The target is the UPF0102 protein NSCAC_1430 from Candidatus Nitrosacidococcus tergens.

Target sequence: MNKNMNKGIQAEQLACDYLLAYGLSLIQRNYRCPYGEIDLIMEDRDSLIFIEVRYRTHNSFGSALESITTIKQHKIITTAQHYLHKMERIDKPCRFDAIGITPKQGGNSRIIWLVNAFQLN

Starting binder: MFEIYVRLGDDGEGIRVTVDNSGEDEIVEAIRDLVSLLLAYAKKYPELKSTILKILEELKEFAIENLSGSSKKLIEFIEEVKEEVESM

Predicted complex (target, then binder):
């Protein structure tokens, strides 16, 4: 249990550092409300980006997209709406991204970044 | 560093795969992961079928031109996924 929590914290930090290197700015981590939680809230120019971080022990991400349920997506969207209302940013452009991290030997990881993952169409 | 970005839609939808300190085996694994994700996208978003088939062909061409004999299984996998997407 503690090892899995430590890997989740390490994965979240690695995702944050990776996205900072691509020029995003961190606004907040682990935003929570009664409806759910968002791992990272970041900004790219004028857009807010709500980010889910997943740590994987397997090398395949094909099942990662299949493992996201409609209920989980609804919770993430509802939590983002709560954030937008609370911070009075309802008209600000936003999107939802996902980061998958697969550990590699030597301290490096394979990072898969699903840009705009919830709203294809 | 090895990095691939594929664009899936007009609203910036895409997949970026990054591997640091990559050898050929790690590139093969990264492309296998990307191909698996593209299959999952095709199953969920049928409107992306033609875009995904184009990307899969480009990944196959990259592997043929740039990877050694260890890429034979990767090329076979890409072709199997192409056939599955075509049959959707």

However plausible they look, all structures and binding effects here are computed, not measured.

## Positions 3 and 30

Does giving the binder tyrosine in place of Glu3 and glutamate in place of Ala30 favour binding? It is predicted to disfavour it strongly. In the starting design, our baseline, Glu3 on the first strand hydrogen-bonds to target Tyr22, and Ala30 on the first helix grazes target Arg110. The variant cannot be placed reliably, so its contacts offer no explanation.

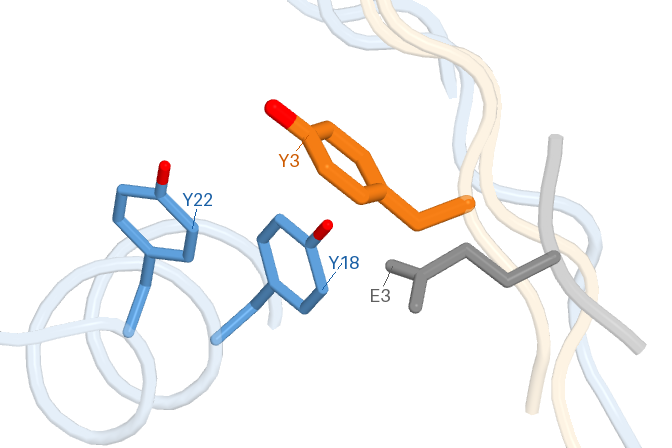
Tyrosine in place of Glu3 near target Tyr18 and Tyr22, with the old side chain gray, the new one orange and the target blue. Here and below, any dashes link polar atoms that lie close in one sampled model; the text goes by what most predictions agree on, which may be fewer bonds.

## Positions 3 and 43

With arginine in place of both Glu3 and Lys43, does binding go up, down or stay flat? Far down, in the prediction. Arg3 loses the hydrogen bond to target Tyr22, while Arg43 only brushes target Glu66. Losing a hydrogen-bond acceptor at position 3 could explain both variants so far, though neither isolates it.

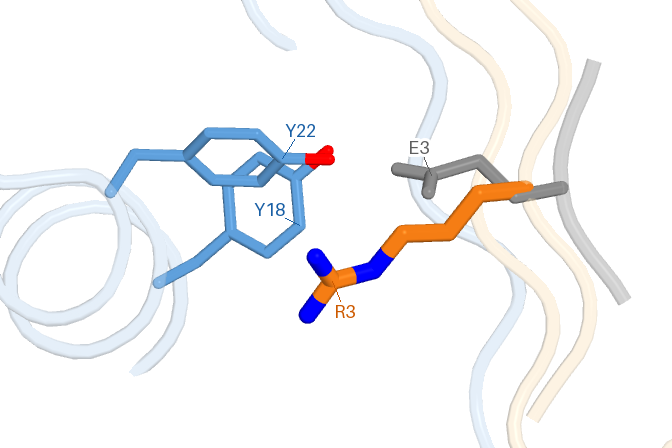
Arginine in place of Glu3, with target Tyr18 and Tyr22.

## Position 14

If your budget covers only improvements, does alanine in place of Gly14 qualify? It does; predicted binding rises. This second-strand residue keeps its backbone hydrogen bonding with target Val115 and now rests against that residue too. The added methyl probably supplies hydrophobic contact and steadies the strand. This variant becomes the baseline.

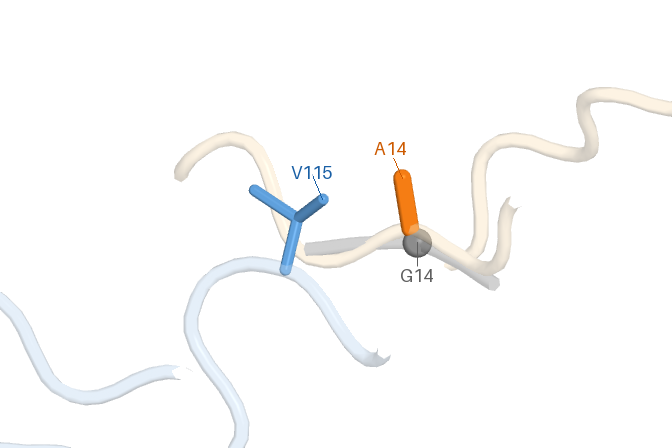
Alanine in place of Gly14, with target Val115.

## Positions 37 and 41

Does phenylalanine in place of both Leu37 and Tyr41 compromise binding? Yes, severely, as modelled. Both first-helix positions keep touching target Leu65; Phe37 adds target Ile112 and Leu114, and Phe41 adds Leu114. These gains do not explain the decline, though a ring at 37 may be too bulky.

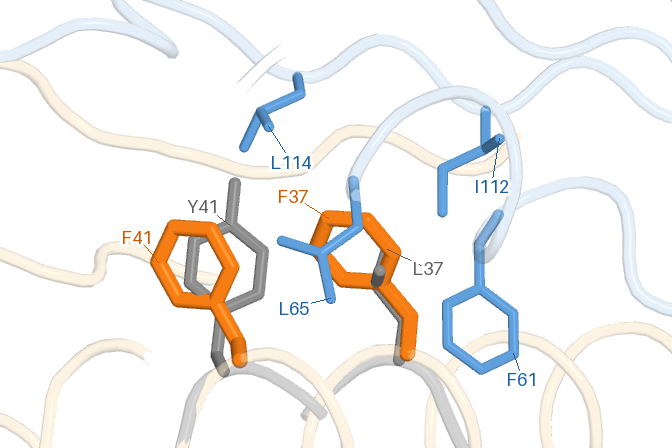
Phenylalanine in place of Leu37 and Tyr41, with target Phe61, Leu65, Ile112 and Leu114.

## Positions 13 and 18

Do leucine in place of Glu13 and phenylalanine in place of Thr18 favour binding? They are expected to disfavour it heavily. On the second strand, Leu13 loosens the contact with target Asn116. Phe18 retains backbone pairing with target Ile111 but lacks threonine's hydroxyl and loses the hydrogen bond to target Tyr18. Either loss could matter.

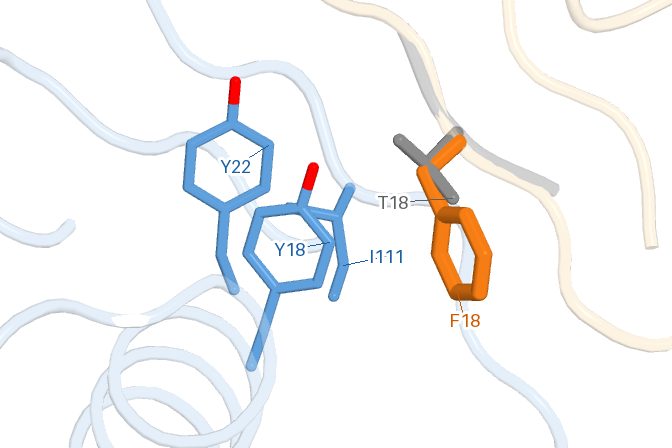
Phenylalanine in place of Thr18, with target Tyr18, Tyr22 and Ile111.

## Positions 26 and 37

Which way does binding move with histidine in place of Glu26 and valine in place of Leu37? Predicted binding stays about flat. His26, on the first helix, gives up a salt bridge to target Lys104, and Val37 trades target Leu65 for Ser63 and Ile112. Binder Asp33 gains a salt bridge to target Arg56, so gains may offset losses. The baseline stands.

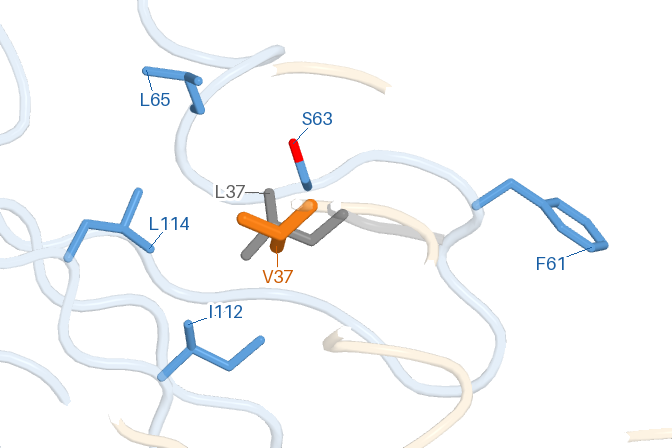
Valine in place of Leu37, with target Ser63, Leu65 and Ile112.

## Positions 15 and 40

Would leucine in place of Ile15, with arginine in place of Ala40, earn a share of that budget? No; computed binding drops steeply. In the baseline, Ile15 lies against target Leu114, and Ala40 skims target Gly62 and Leu65. Arginine might crowd that spot, but with no dependable model of the complex the cause remains open.

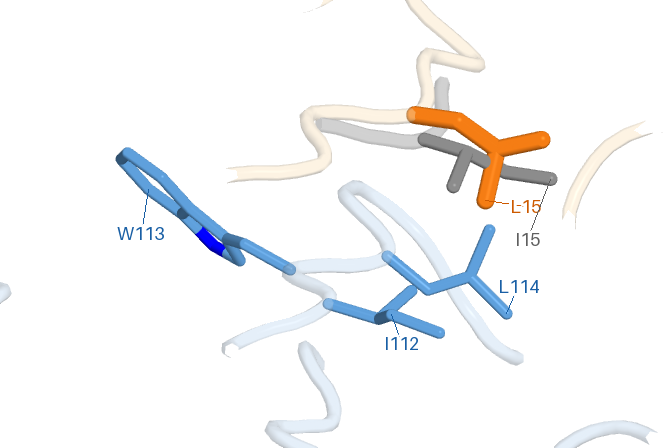
Leucine in place of Ile15, with target Ile112, Trp113 and Leu114.

## Positions 20 and 50

Is binding compromised by serine in place of Asp20 and proline in place of Ser50? No, it is predicted to remain intact. Loop residue Asp20 lightly contacts target Asn108 and Ser109, whereas serine hydrogen-bonds to the latter's backbone. Position 50, on the second helix, makes no lasting target contact either way. With no clear gain, neither mutation is kept.

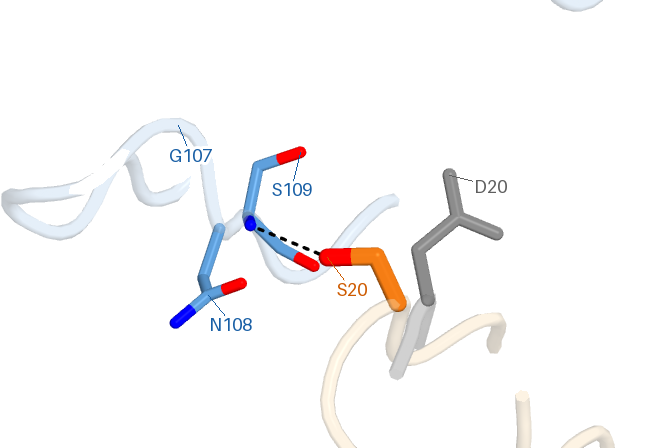
Serine in place of Asp20, with target Gly107, Asn108 and Ser109.

## Position 30

Does tryptophan in place of Ala30 favour or disfavour binding? The prediction disfavours it sharply. Alanine just reaches target Arg110, while the tryptophan variant has no trustworthy placement. Taken with the earlier glutamate variant, this suggests little room for a larger side chain.

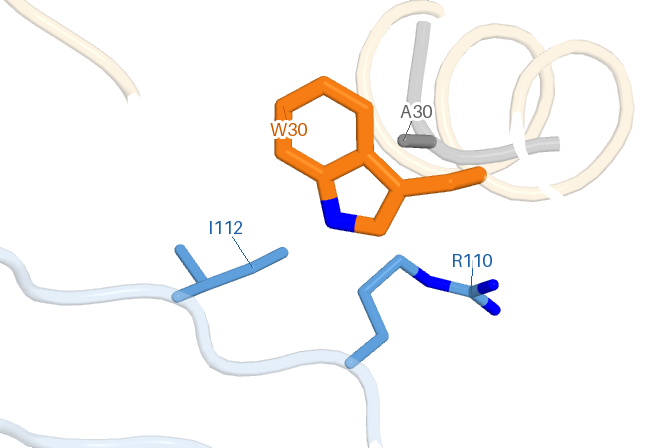
Tryptophan in place of Ala30, laid onto the earlier design's pose, with target Arg110 and Ile112.

## Asparagine at 33

Does asparagine in place of Asp33 send binding up, down or nowhere? Far down, as computed. Asp33, on the first helix, forms a salt bridge with target Arg110. Asparagine is similar in size but neutral, and makes only glancing contact there, which points to the charge as what matters.

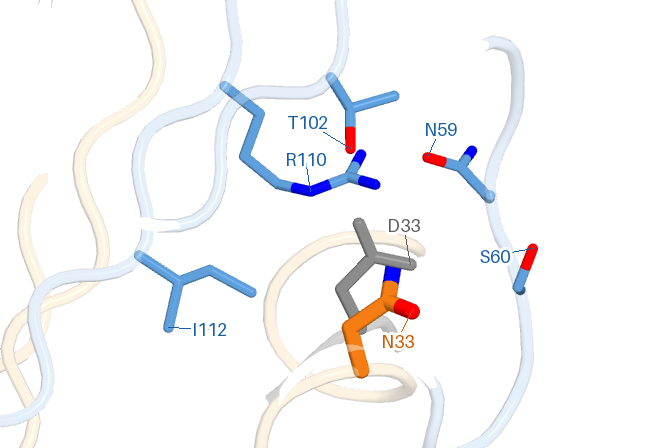
Asparagine in place of Asp33, with target Asn59, Ser60, Arg110 and Ile112.

## Glutamine at 33

Is glutamine in place of Asp33 worth paying for? No; predicted binding falls, though less than with asparagine. The longer amide hydrogen-bonds to target Arg110 and leans on target Ile112, apparently recovering only part of what the salt bridge provides.

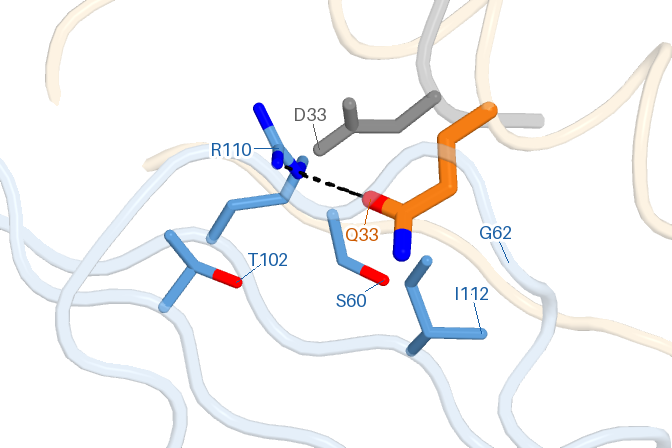
Glutamine in place of Asp33, with target Arg110 and Ile112.

## Positions 15 and 33

Do leucine in place of Ile15 and threonine in place of Asp33 compromise binding? Yes, greatly, in the model. Leu15 still meets target Leu114, while Thr33 exchanges the salt bridge for contact with target Phe61 and Ile112. The missing charge is the likelier cause, although Leu15 is never tested alone.

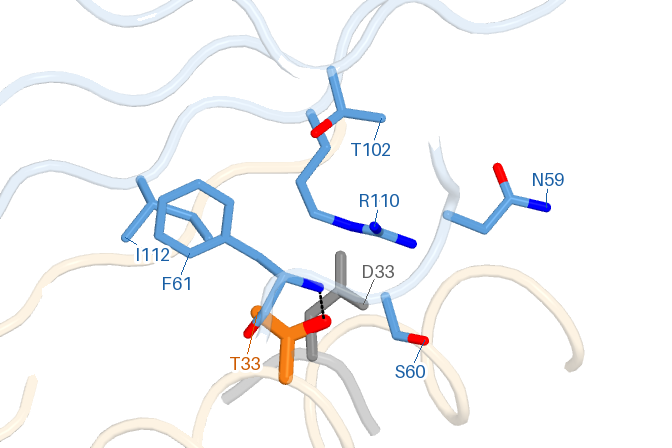
Threonine in place of Asp33, with target Phe61, Arg110 and Ile112.

## Position 11

Does glycine in place of Asp11 favour or disfavour binding? It is predicted to do neither. This loop residue hydrogen-bonds to target Asn116 through its backbone, which glycine does too, so the side chain seems dispensable. The baseline is unchanged.

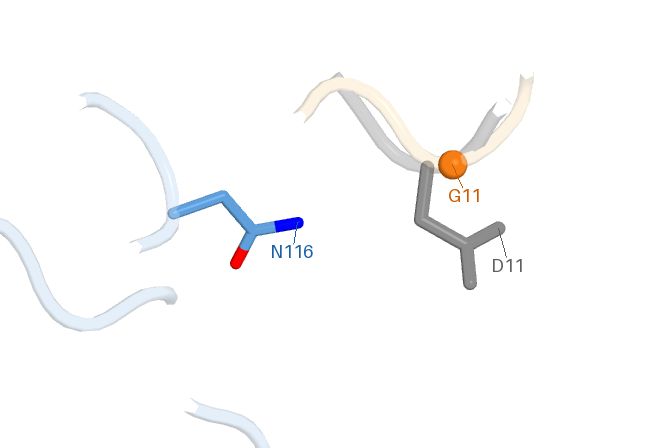
Glycine in place of Asp11, with target Asn116.

## Position 54

Is binding up, down or flat with arginine in place of Lys54? Essentially flat, as modelled. The mutation preserves the charge at a second-helix position where neither residue steadily engages the target. It is not adopted.

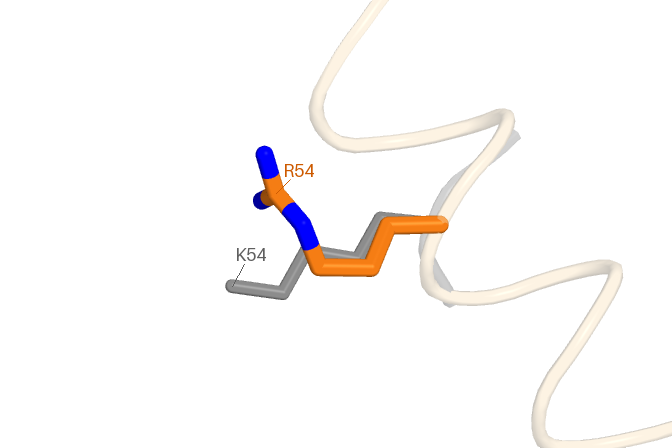
Arginine in place of Lys54, with no target residue close enough to draw.

## Positions 37 and 44

Do isoleucine in place of Leu37 and arginine in place of Lys44 make the budget? They do; expected binding rises. Position 37 shifts from target Leu65 to Ile112. Further along the helix, Arg44 hydrogen-bonds to target Gln73, where lysine had no stable partner. Binder Asp33 also gains a salt bridge to target Arg56. The credit cannot be divided, and both mutations join the baseline.

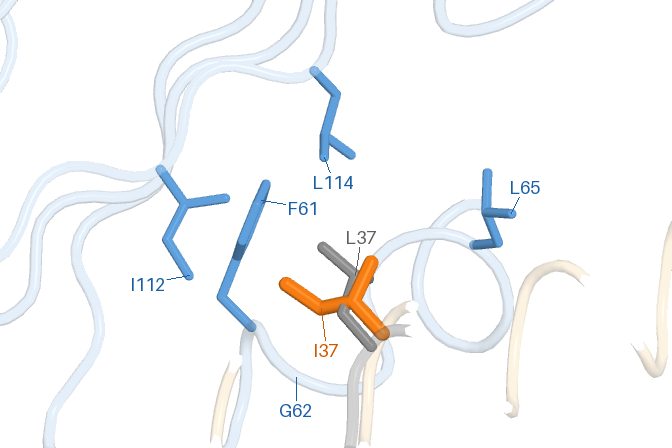
Isoleucine in place of Leu37, with target Leu65, Ile112 and Leu114.

## Positions 20 and 37

Is binding compromised by tryptophan in place of Asp20 and threonine in place of Ile37? No, it is predicted to strengthen. Aspartate contacts target Asn108, while tryptophan's broad ring also covers target Tyr18 and Ile111. Thr37, branched like isoleucine, stays against target Ile112, and binder Tyr45 gains a hydrogen bond to the backbone of target Ala117. The ring may help, but is not tested alone. Both mutations carry forward.

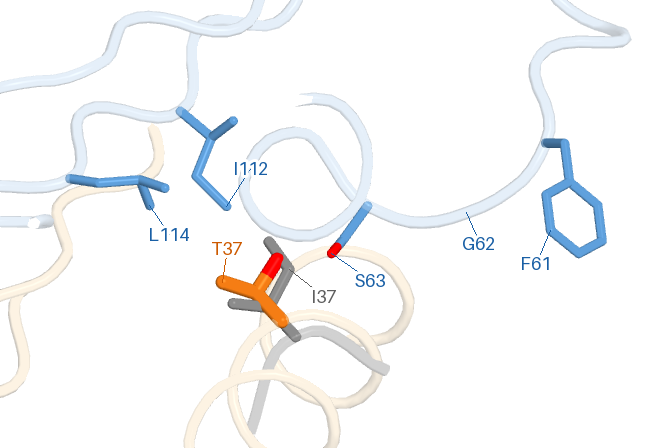
Threonine in place of Ile37, with target Ser63, Ile112 and Leu114.

## Position 45

Does arginine in place of Tyr45 favour binding or disfavour it? Neither, by the prediction. This loop position loses its new hydrogen bond to target Ala117 and only brushes target Gln119, so that bond seems to contribute little. Tyrosine stays.

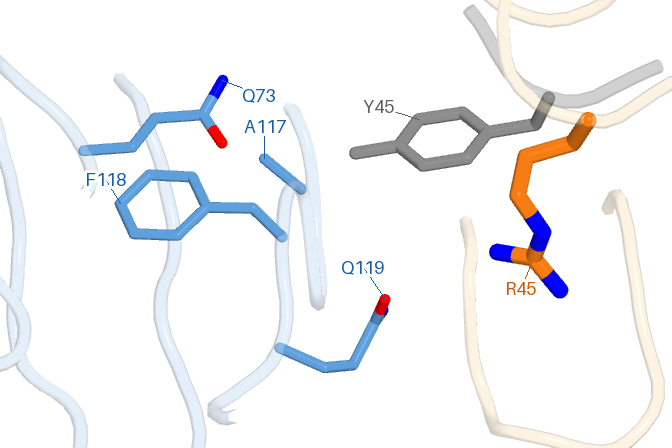
Arginine in place of Tyr45, with target Ala117 and Gln119.

## Positions 14 and 33

Where does binding go with methionine in place of Ala14 and leucine in place of Asp33? Far down, as computed, and the binder sits differently. Met14 loses the pairing with target Val115, its backbone bonding to target Asn116 instead. Leu33 abandons the salt bridges to target Arg56 and Arg110 for target Leu65 and Leu114. Lost charge again fits, though methionine's bulk may contribute.

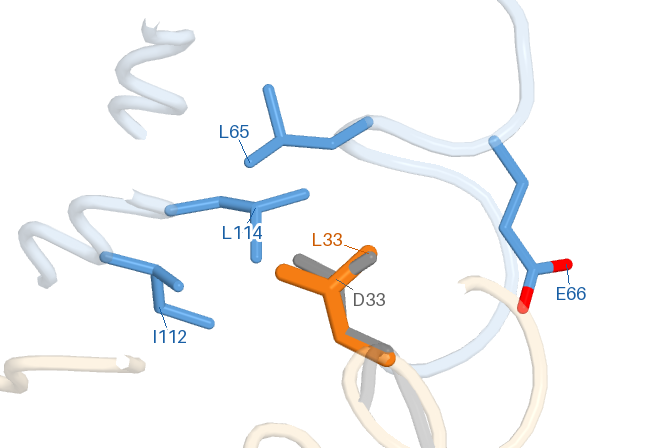
Leucine in place of Asp33, with the old binder laid onto the new pose and target Leu65, Glu66, Ile112 and Leu114.

## What the target wants

The best design carries Ala14, Trp20, Thr37 and Arg44. It is predicted to bind far better than the start, with a confidently modelled interface.

Final binder: MFEIYVRLGDDGEAIRVTVWNSGEDEIVEAIRDLVSTLLAYAKRYPELKSTILKILEELKEFAIENLSGSSKKLIEFIEEVKEEVESM

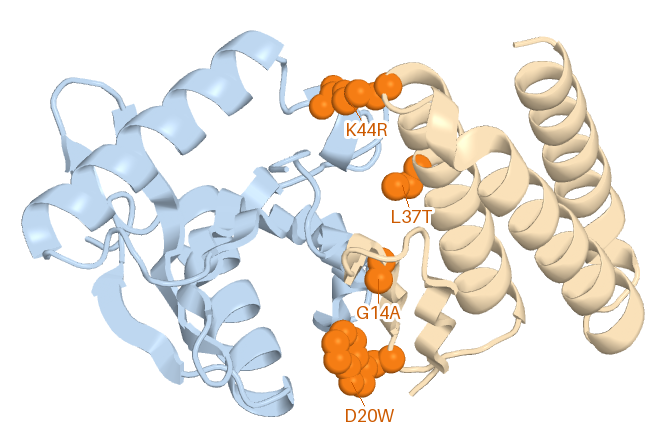
The final complex, with the target pale blue, the binder pale orange and side chains that differ from the start as orange spheres.

The predictions favour a binder strand, residues 14 to 18, paired with target Ile111, Trp113 and Val115. Alanine suits position 14, and hydrophobic Ile15 and Val17 cover target Ile112 and Leu114. Hydrogen bonds from binder Glu3 and Thr18 to target Tyr22 and Tyr18, respectively, look worth keeping, though they are only lost in paired mutations.

On the binder's first helix, the clearest preference is for negatively charged Asp33, facing target Arg56 and Arg110. The best design also has a compact, branched residue at 37 against target Ile112, and Ala40, Tyr41 and Arg44 around target Leu65, with Arg44 now bonding to its backbone. A large aromatic fits at loop position 20, while positions 11, 45, 50 and 54 tolerate the changes tried.

The predictions argue against a neutral residue at 33 or bulk at 30 and, less certainly, against large side chains at 14, 37 and 40.